Scientist: The target is a stress responsive protein from Chloroflexota: MIQHIVLFRLNESVDDLLVSDLMANFEALPAAIPEIEHLEVARDIVGRPVSCHFGLVSRFADREALQRYQAHPVHVAAFERTKAHLDHMLVLDYELEA

The starting binder is an antibody Fv: VH: EVQLQESGAELMKPGASVKISCKATGYTIANMFLEWIKQRPGHSLEWIGEIILQMGMIYYNEKVKGKVTFTADASSNTAYMQLSSLTSEDSAVYYCARLRSRFDYWGQGTTLTVSS VL: DIELTQSPATLSVTPGDSVSLSCRASQSVSKILHWYQQKSHESPRLLIKYGSKLDSGIPSRFSGSGSGTDFTLSINSVETEDFGVYFCQQNYKNPYTFGGGTKLDIK

This is the structural model for those sequences.
């Protein structure tokens, strides 16, 4: 089982409505992408200088499932919307205990 | 300061292959969205595609499928674009660029000339 | 593919004139349209992001407006350093596309 965590910091174009819209695009993914074992989309609530704006906590059966998820057209479209406003992105992938 | 340094000009025969390099300094390519753009003389810019090392993903423009291959070497902080089966239509300046929501850093361009 | 159509193709002006350059998208790109300047033998330079926001270090004589399908780049009182080619670019939807360019020439 692979945990896939992505943190998004948006640029100067950001406002609360944009963050909500981008989050909604990712929240729609589990209905269309069966490889997603778990998906949580979360907004930052503290707002420190080092904080991201929102992030994803997701889970996949294996590396091949993660690759199919990333290439899935619905994921690509959701990621494109965020990428258009992105300042910085961090990714953490790790194995959960078997 | 981010800088993208491309390999030198190339003169090639039709049917050959060429590999253009893009070396980053001041920023790690593993953390950038690296884009490739073509410009024929007197023409506009054409997006070839991108490599996103953070996600292990590559996207090609459909217009170039089968023509280009993107690779990267994290240890040398260098990205590569290989063009195959060259024709005169491939004669252009090729840019690598960083995408951070828009194209904010560009290489100096690599001039490719394919002469029959 | 989202086609970006720029007009006019060439614009000849005297320094001190004010000009407007048009970019029309074949479908809505929201505000995800950016403007670049390219001088002879140089890489493109970002001027305007998100239709209307000046990039850092860009002179205030440049401005942008528009949303959806119709966008305008304006230069108030053109200076000699402004001559070159101007491109609009969208990254709303893959594949990313550029306009055909508007060449700004001295009259």
């Amino acid at each position: 089982m692979i945990q896939h965590i992505v943190l998004f910091r948006l640029n100067e174009s950001v406002d609360d409505l944009l963050v909500s819209d981008l989050m909604a695009n990712f929240e729609a993914l589990p209905a269309a992408i069966p490889e997603i074992e778990h998906l949580e989309v979360a907004r930052d609530i503290v707002g420190r200088p080092v904080s991201c704006h929102f992030g994803l906590v997701s889970r996949f059966a294996d590396r091949e499932a993660l690759q199919r998820y990333q290439a899935h057209p619905v994921h690509v479209a959701a990621f494109e919307r965020t990428k258009a406003h992105l300042d910085h992105m961090l990714v953490l992938d790790y194995e959960l205990e078997a | 300061e981010v800088q993208l340094q491309e390999s030198g000009a190339e003169l090639m025969k039709p049917g050959a292959s060429v590999k253009i390099s893009c070396k980053a300094t001041g920023y790690t390519i593993a953390n950038m969205f690296l884009e490739w753009i073509k410009q024929r003389p007197g023409h506009s810019l054409e997006w070839i595609g991108e490599i996103i090392l953070q996600m292990g993903m590559i996207y090609y423009n459909e217009k170039v499928k089968g023509k280009v291959t993107f690779t990267a070497d994290a240890s040398s902080n260098t990205a590569y674009m290989q063009l195959s089966s060259l024709t005169s239509e491939d004669s252009a300046v090729y840019y690598c660029a960083r995408l951070r929501s828009r194209f904010d850093y560009w290489g100096q361009g690599t001039t490719l000339t394919v002469s029959s | 593919d989202i086609e970006l159509t720029q007009s006019p193709a060439t614009l000849s002006v005297t320094p001190g004139d004010s000009v407007s350059l048009s970019c029309r998208a074949s479908q809505s790109v929201s505000k995800i349209l950016h403007w670049y300047q390219q001088k002879s033998h140089e890489s493109p330079r970002l001027l305007i992001k998100y239709g209307s926001k000046l990039d850092s270090g860009i002179p205030s004589r440049f401005s942008g407006s528009g949303s959806g399908t119709d966008f305008t780049l304006s230069i108030n009182s053109v200076e000699t350093e402004d001559f070159g080619v101007y491109f609009c670019q969208q990254n709303y939807k893959n594949p990313y596309t550029f306009g055909g360019g508007t060449k700004l020439d001295i009259k």

Where do they meet?

Colleague: On a largely helical patch with neighbouring strands and loops. Binder residues carry HC or LC, for heavy or light chain, and numbering is sequential along each chain. HC Phe33 rests against the target's Phe79, Lys83, Leu86 and Met89. HC Glu50 forms a salt bridge with target Lys83, and HC Arg100 another with target Asp87. The LC loops cover target Glu80, Arg81, Ala84, His85 and the stretch around Asn11. These structures, like every gain, loss or unchanged result, are computed rather than measured.

Scientist: What do LC Y50W and LC N91D do in the first round?

Colleague: Predicted affinity is about the same, so the parent sequence stays. In CDR-L2, tryptophan keeps tyrosine's hydrogen bond to the target's Ala84 backbone, but loses the one to Asn11 and the contacts with Ser13 and His85. LC residue 91 only grazes target Ala84 either way. The binder shifts, and new contacts, such as HC Gln54 with target Val91, may offset the losses.

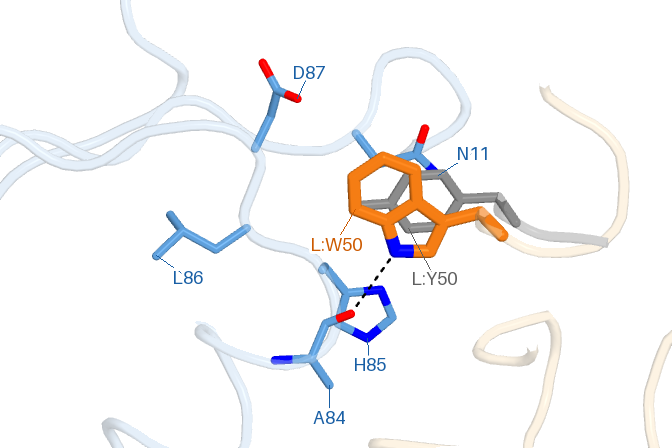
LC Y50W near target Asn11, Ala84 and His85, with the old binder laid onto the new pose, the old side chain gray, the new one orange and target residues blue. In every panel, a dashed line is a polar contact in that particular model; the text follows the consensus of the predictions, so the two can differ.

Scientist: How about HC F33V with LC Y50N and LC Y92L?

Colleague: That design is predicted to bind far worse. It has no reliable pose, so its contacts are unknown. The mutations remove aromatic rings that lie against the target's Phe79 and Met89, Asn11 and His85, and Arg81, respectively. Smaller side chains probably cover too little surface, though the blame can't be divided.

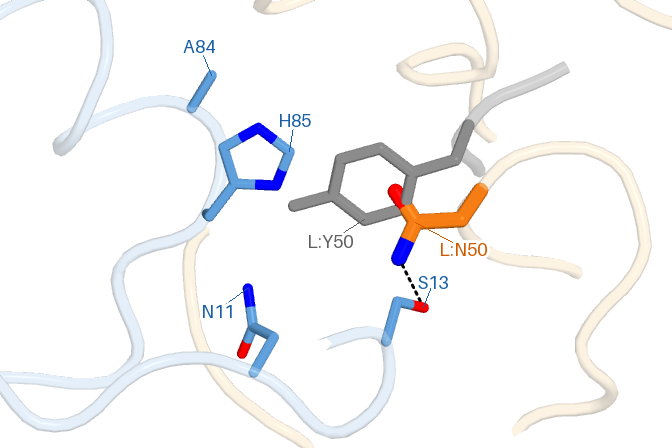
LC Y50N with target Asn11, Ser13, Ala84 and His85.

Scientist: And HC F33Y with HC S101P?

Colleague: Predicted affinity is lower. Tyrosine in CDR-H1 loses phenylalanine's contact with target Phe79, perhaps because its hydroxyl suits that greasy patch poorly. Proline in CDR-H3 gives up serine's hydrogen bond to target Asn11 and its contacts with Ala84 and His85. HC Arg100 and HC Arg102 also end up near positive target residues, which may add repulsion.

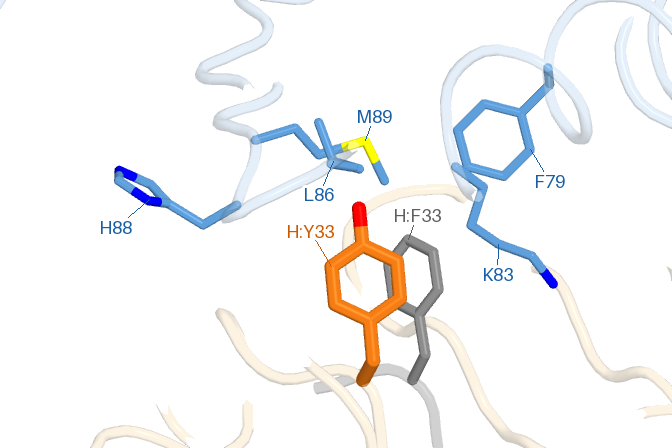
HC F33Y with target Phe79, Lys83, Leu86 and Met89.

Scientist: What does HC S101N do alone?

Colleague: It leaves predicted binding essentially unchanged. Asparagine only brushes the target's Asn11, Leu86 and Asp87, without serine's hydrogen bond. Meanwhile HC Arg100 gains a hydrogen bond to target His88, and LC Lys53 takes over the salt bridge to target Glu12 from LC Lys49. The interface seems able to compensate, and the parent sequence stands.

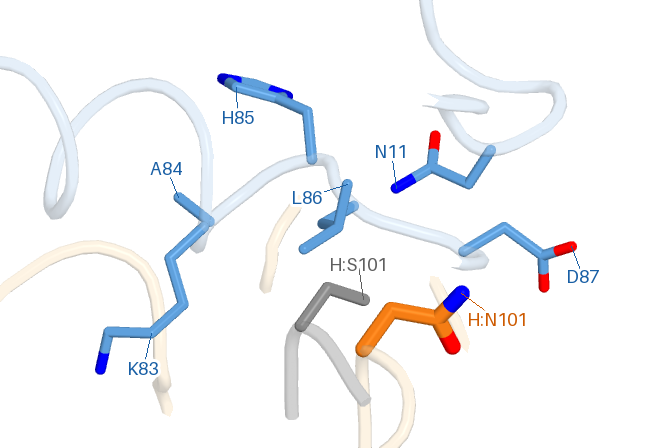
HC S101N with target Asn11, Leu86 and Asp87.

Scientist: What about HC R100Q with HC S101E?

Colleague: Predicted affinity is similar, and neither is kept. Glutamine loses arginine's salt bridge with target Asp87 but preserves the hydrogen bond to its backbone. Glutamate, like serine, bonds to target Asn11, though it leaves Ala84 and His85. In this pairing, the hydrogen bonds may matter more than the positive charge.

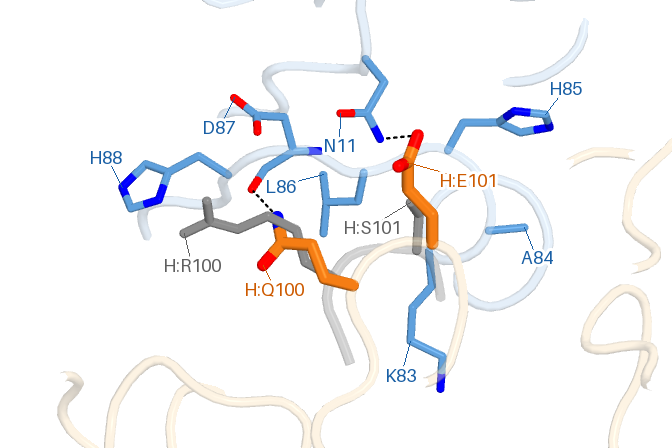
HC R100Q and HC S101E with target Asn11, Ala84, His85 and Asp87.

Scientist: How do HC M55L and LC I32V fare?

Colleague: Together they are predicted to boost binding greatly, and both enter the parent sequence. In CDR-H2, methionine touches the target's His4 and Met89, whereas leucine nestles among Phe79, Met89 and Val91. Its branched shape plausibly fits that hydrophobic patch better. Valine in CDR-L1 keeps target Ala84 but leaves His85. LC Tyr92 gains a hydrogen bond to target Arg81, and LC Asn94 switches its bond from target Glu80 to Lys83. Neither mutation can be credited alone.

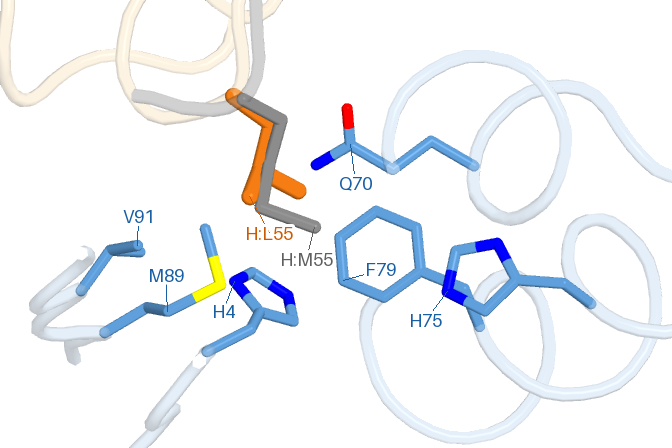
HC M55L with target His4, Phe79, Met89 and Val91.

Scientist: What happens with LC N94D and LC Y96F?

Colleague: This CDR-L3 pair is predicted to diminish binding. Aspartate turns asparagine's hydrogen bond with target Lys83 into a salt bridge, but puts a negative charge beside target Glu80. Phenylalanine loses tyrosine's faint contact with that lysine. Repulsion, the missing hydroxyl or both could outweigh the bridge.

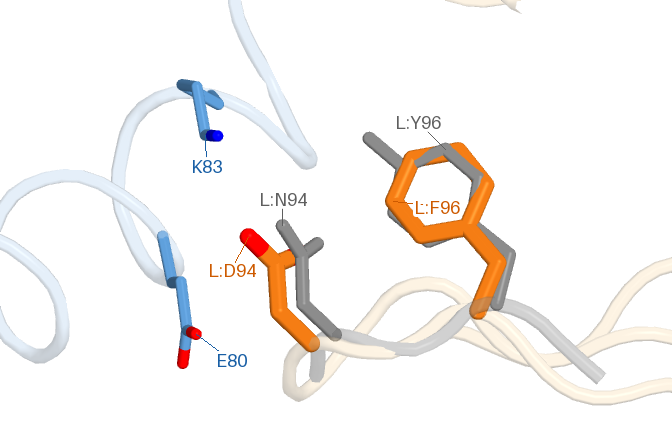
LC N94D and LC Y96F with target Glu80 and Lys83.

Scientist: And HC E50K with HC S101I?

Colleague: Predicted affinity is much lower, with no dependable pose. Lysine replaces the glutamate that pairs with target Lys83, probably turning attraction into repulsion. Isoleucine can't make serine's hydrogen bond to target Asn11, but HC S101N loses that bond at no evident cost, so the charge reversal is the likelier cause.

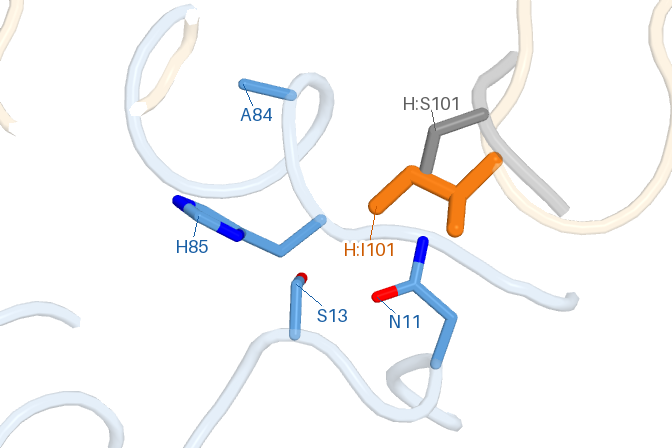
HC S101I, laid onto the earlier design's pose, with target Asn11, Ser13, Ala84 and His85.

Scientist: What comes of LC N91D with LC Y96N?

Colleague: The variant is predicted to bind much worse. LC residue 91 still skims target Ala84, and LC residue 96 loses its marginal contact with target Lys83. Such small contact changes don't explain so large a drop.

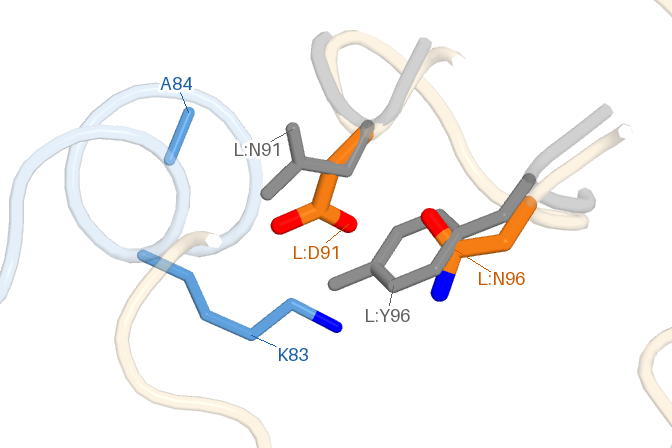
LC N91D and LC Y96N with target Lys83 and Ala84.

Scientist: How does the round with HC M57T and LC Y96E go?

Colleague: Predicted affinity is lower. Threonine sits closer against target Gln70 than methionine does, and glutamate forms a salt bridge with target Lys83, which tyrosine hardly reaches. The contacts alone don't account for the loss. Possibly another acid adds little where HC Glu50 already pairs with that lysine, while being costly to pull out of water.

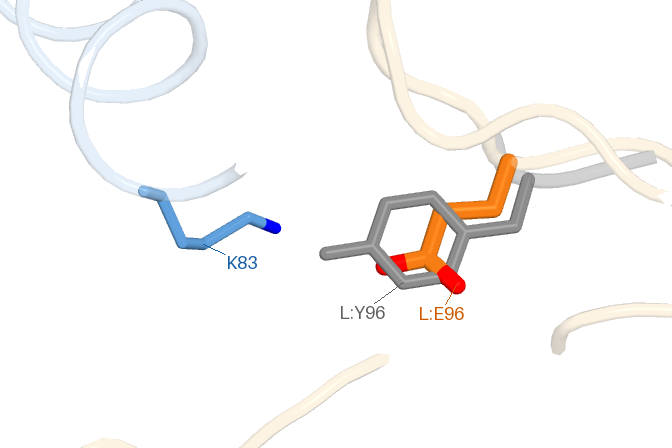
LC Y96E with target Lys83.

Scientist: What about LC K53L and LC N94Y?

Colleague: They are predicted to diminish binding. Leucine in CDR-L2 loses lysine's hydrogen bond to the target's Glu12 backbone. Tyrosine keeps asparagine's contacts with target Glu80 and Lys83 and extends to Val76, but HC Leu55 loses target Val91. The bulky ring may disturb the fit elsewhere, although its effect isn't isolated.

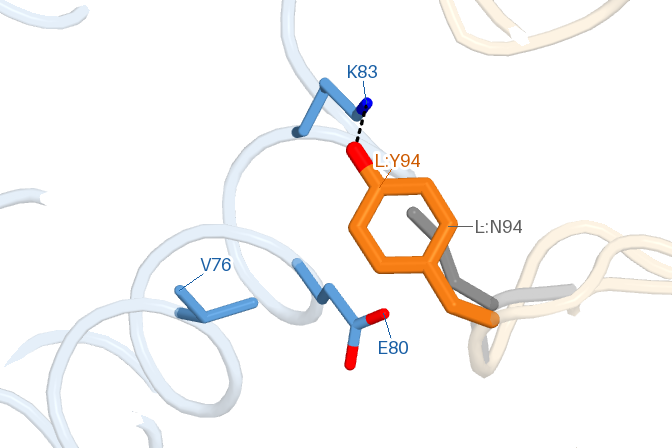
LC N94Y with target Val76, Glu80 and Lys83.

Scientist: And HC R102T alone?

Colleague: Predicted affinity is higher, so it joins the parent sequence. This CDR-H3 arginine only brushes target Asn11 and Asp87, and threonine makes no lasting contact, so the benefit looks indirect. Removing a long, charged side chain may let the binder settle differently. HC Met57 now lies against target Gln70 and Ala71, although LC Lys53 and LC Asn94 lose hydrogen bonds to target Glu12 and Lys83, respectively, and HC Glu50 approaches the like charge of target Glu80.

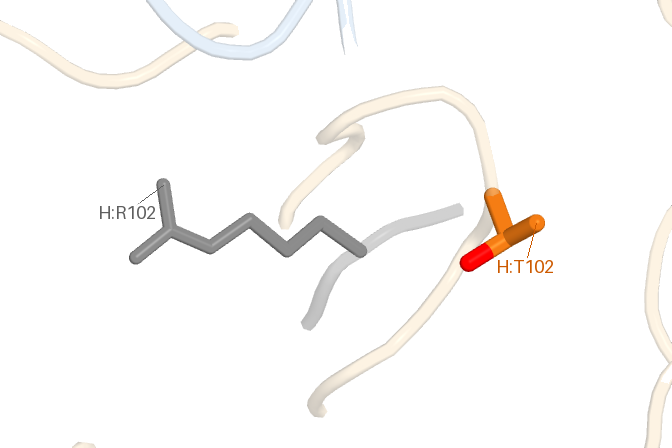
HC R102T, with the old binder laid onto the new pose and no target residue near enough to draw.

Scientist: What do HC T28P and HC S101G do?

Colleague: The design is predicted to bind about as well, and the parent sequence is unchanged. HC residue 28 has no stable target contact either way. Glycine gives up serine's hydrogen bonds to target Asn11 and the Ala84 and Leu86 backbones. New packing, HC Leu99 against target Lys83 and HC Arg100 against target Asp87, may make up for that.

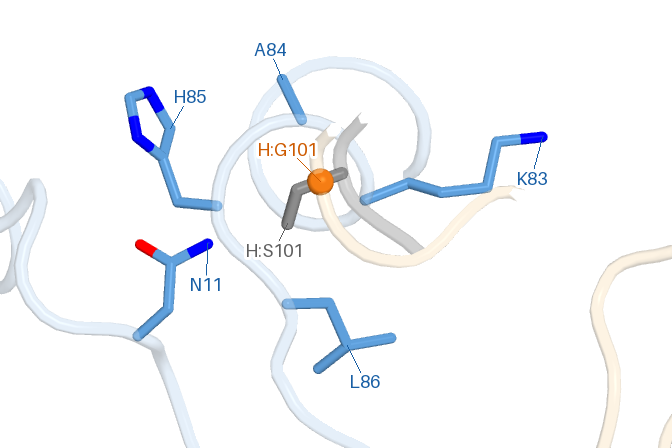
HC S101G with target Asn11, Lys83, Ala84 and Leu86.

Scientist: How about HC N31L, LC K53T and LC N94S?

Colleague: That combination is predicted to bind better, and all three carry forward. HC residue 31 stays off the target, while threonine drops lysine's salt bridge with target Glu12. Serine packs less against target Glu80 than asparagine does, but bonds to it through both side chain and backbone. LC Tyr96 lets go of that glutamate, and HC Glu50 is no longer close to it. Reduced repulsion might explain the gain, but no single mutation can claim it.

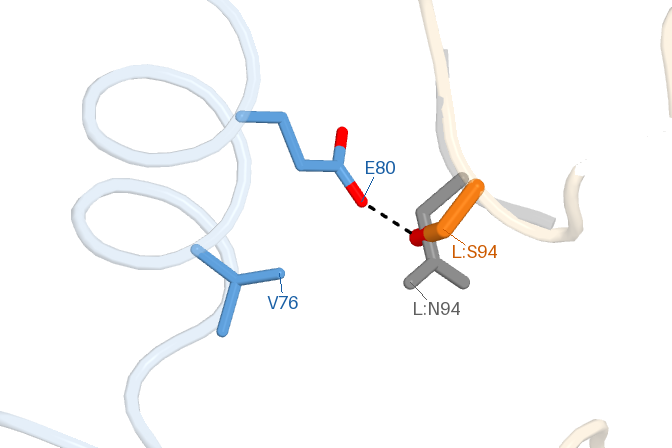
LC N94S with target Val76 and Glu80.

Scientist: What does HC R100N do?

Colleague: It is predicted to diminish binding. Arginine holds target Asp87 through packing, a salt bridge and a hydrogen bond to its backbone, whereas asparagine scarcely reaches it. The longer glutamine keeps that backbone bond in the earlier neutral pair, which suggests that reach matters here, perhaps more than charge.

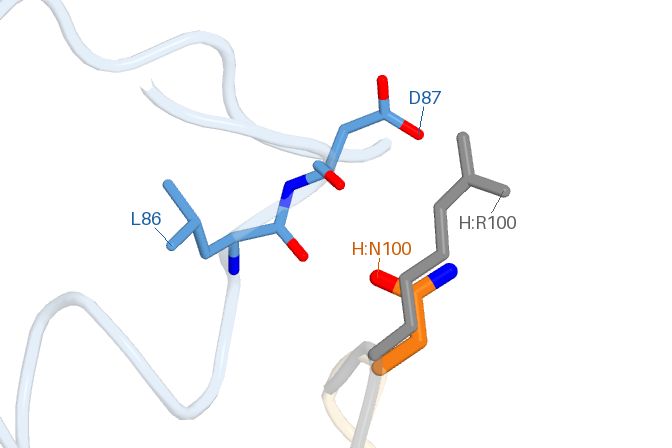
HC R100N with target Leu86 and Asp87.

Scientist: And HC Y59I with HC S101Y and LC Y96I?

Colleague: Predicted affinity is lower. The isoleucines lose the tyrosines' hydrogen bonds, from HC residue 59 to the target's Gln70 backbone and from LC residue 96 to target Lys83. HC Tyr101 leans on target Asn11 and Ala84 but lacks serine's bonds to Asn11 and the Leu86 backbone. HC Glu50 also nears target Glu80 again. Lost polar contacts and renewed repulsion could both contribute.

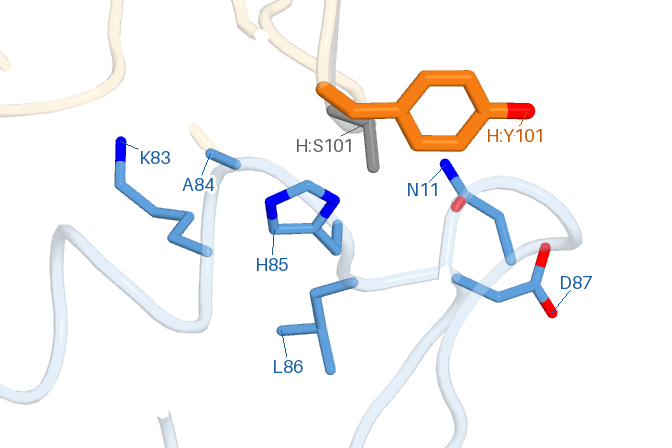
HC S101Y with target Asn11, Ala84 and Leu86.

Scientist: Which design is best overall?

Colleague: The one carrying HC N31L, M55L and R102T with LC I32V, K53T and N94S. Its interface is confidently modelled, and its predicted affinity is far higher than at the start: VH: EVQLQESGAELMKPGASVKISCKATGYTIALMFLEWIKQRPGHSLEWIGEIILQLGMIYYNEKVKGKVTFTADASSNTAYMQLSSLTSEDSAVYYCARLRSTFDYWGQGTTLTVSS VL: DIELTQSPATLSVTPGDSVSLSCRASQSVSKVLHWYQQKSHESPRLLIKYGSTLDSGIPSRFSGSGSGTDFTLSINSVETEDFGVYFCQQNYKSPYTFGGGTKLDIK

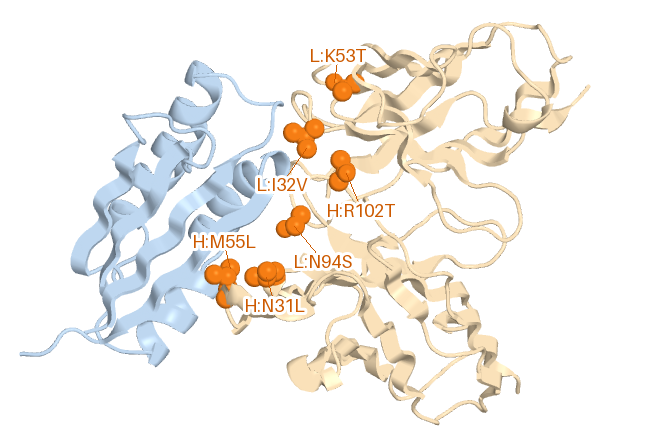
The whole final complex, with the target pale blue, the binder pale orange and side chains that differ from the start as orange spheres.

Scientist: So what does this target want from a binder?

Colleague: The predictions favor hydrophobic cover over the target's Phe79 and Met89, supplied by HC Phe33 and HC Leu55. Around that, they favor an acid at HC 50 for target Lys83, a long hydrogen bond donor at HC 100 for target Asp87, and a small, neutral polar residue at LC 94 for target Glu80. The best design also keeps tyrosines at HC 59 and LC 50, 92 and 96, with a compact valine at LC 32. HC 102 does better as threonine than arginine, and HC 101 tolerates asparagine, glutamate or glycine.

They discourage a positive charge facing target Lys83, extra acids near target Glu80, stripping several aromatic rings at once, and replacing LC Tyr96. Most of these preferences are inferred from combined mutations, so they are less certain than those from single changes.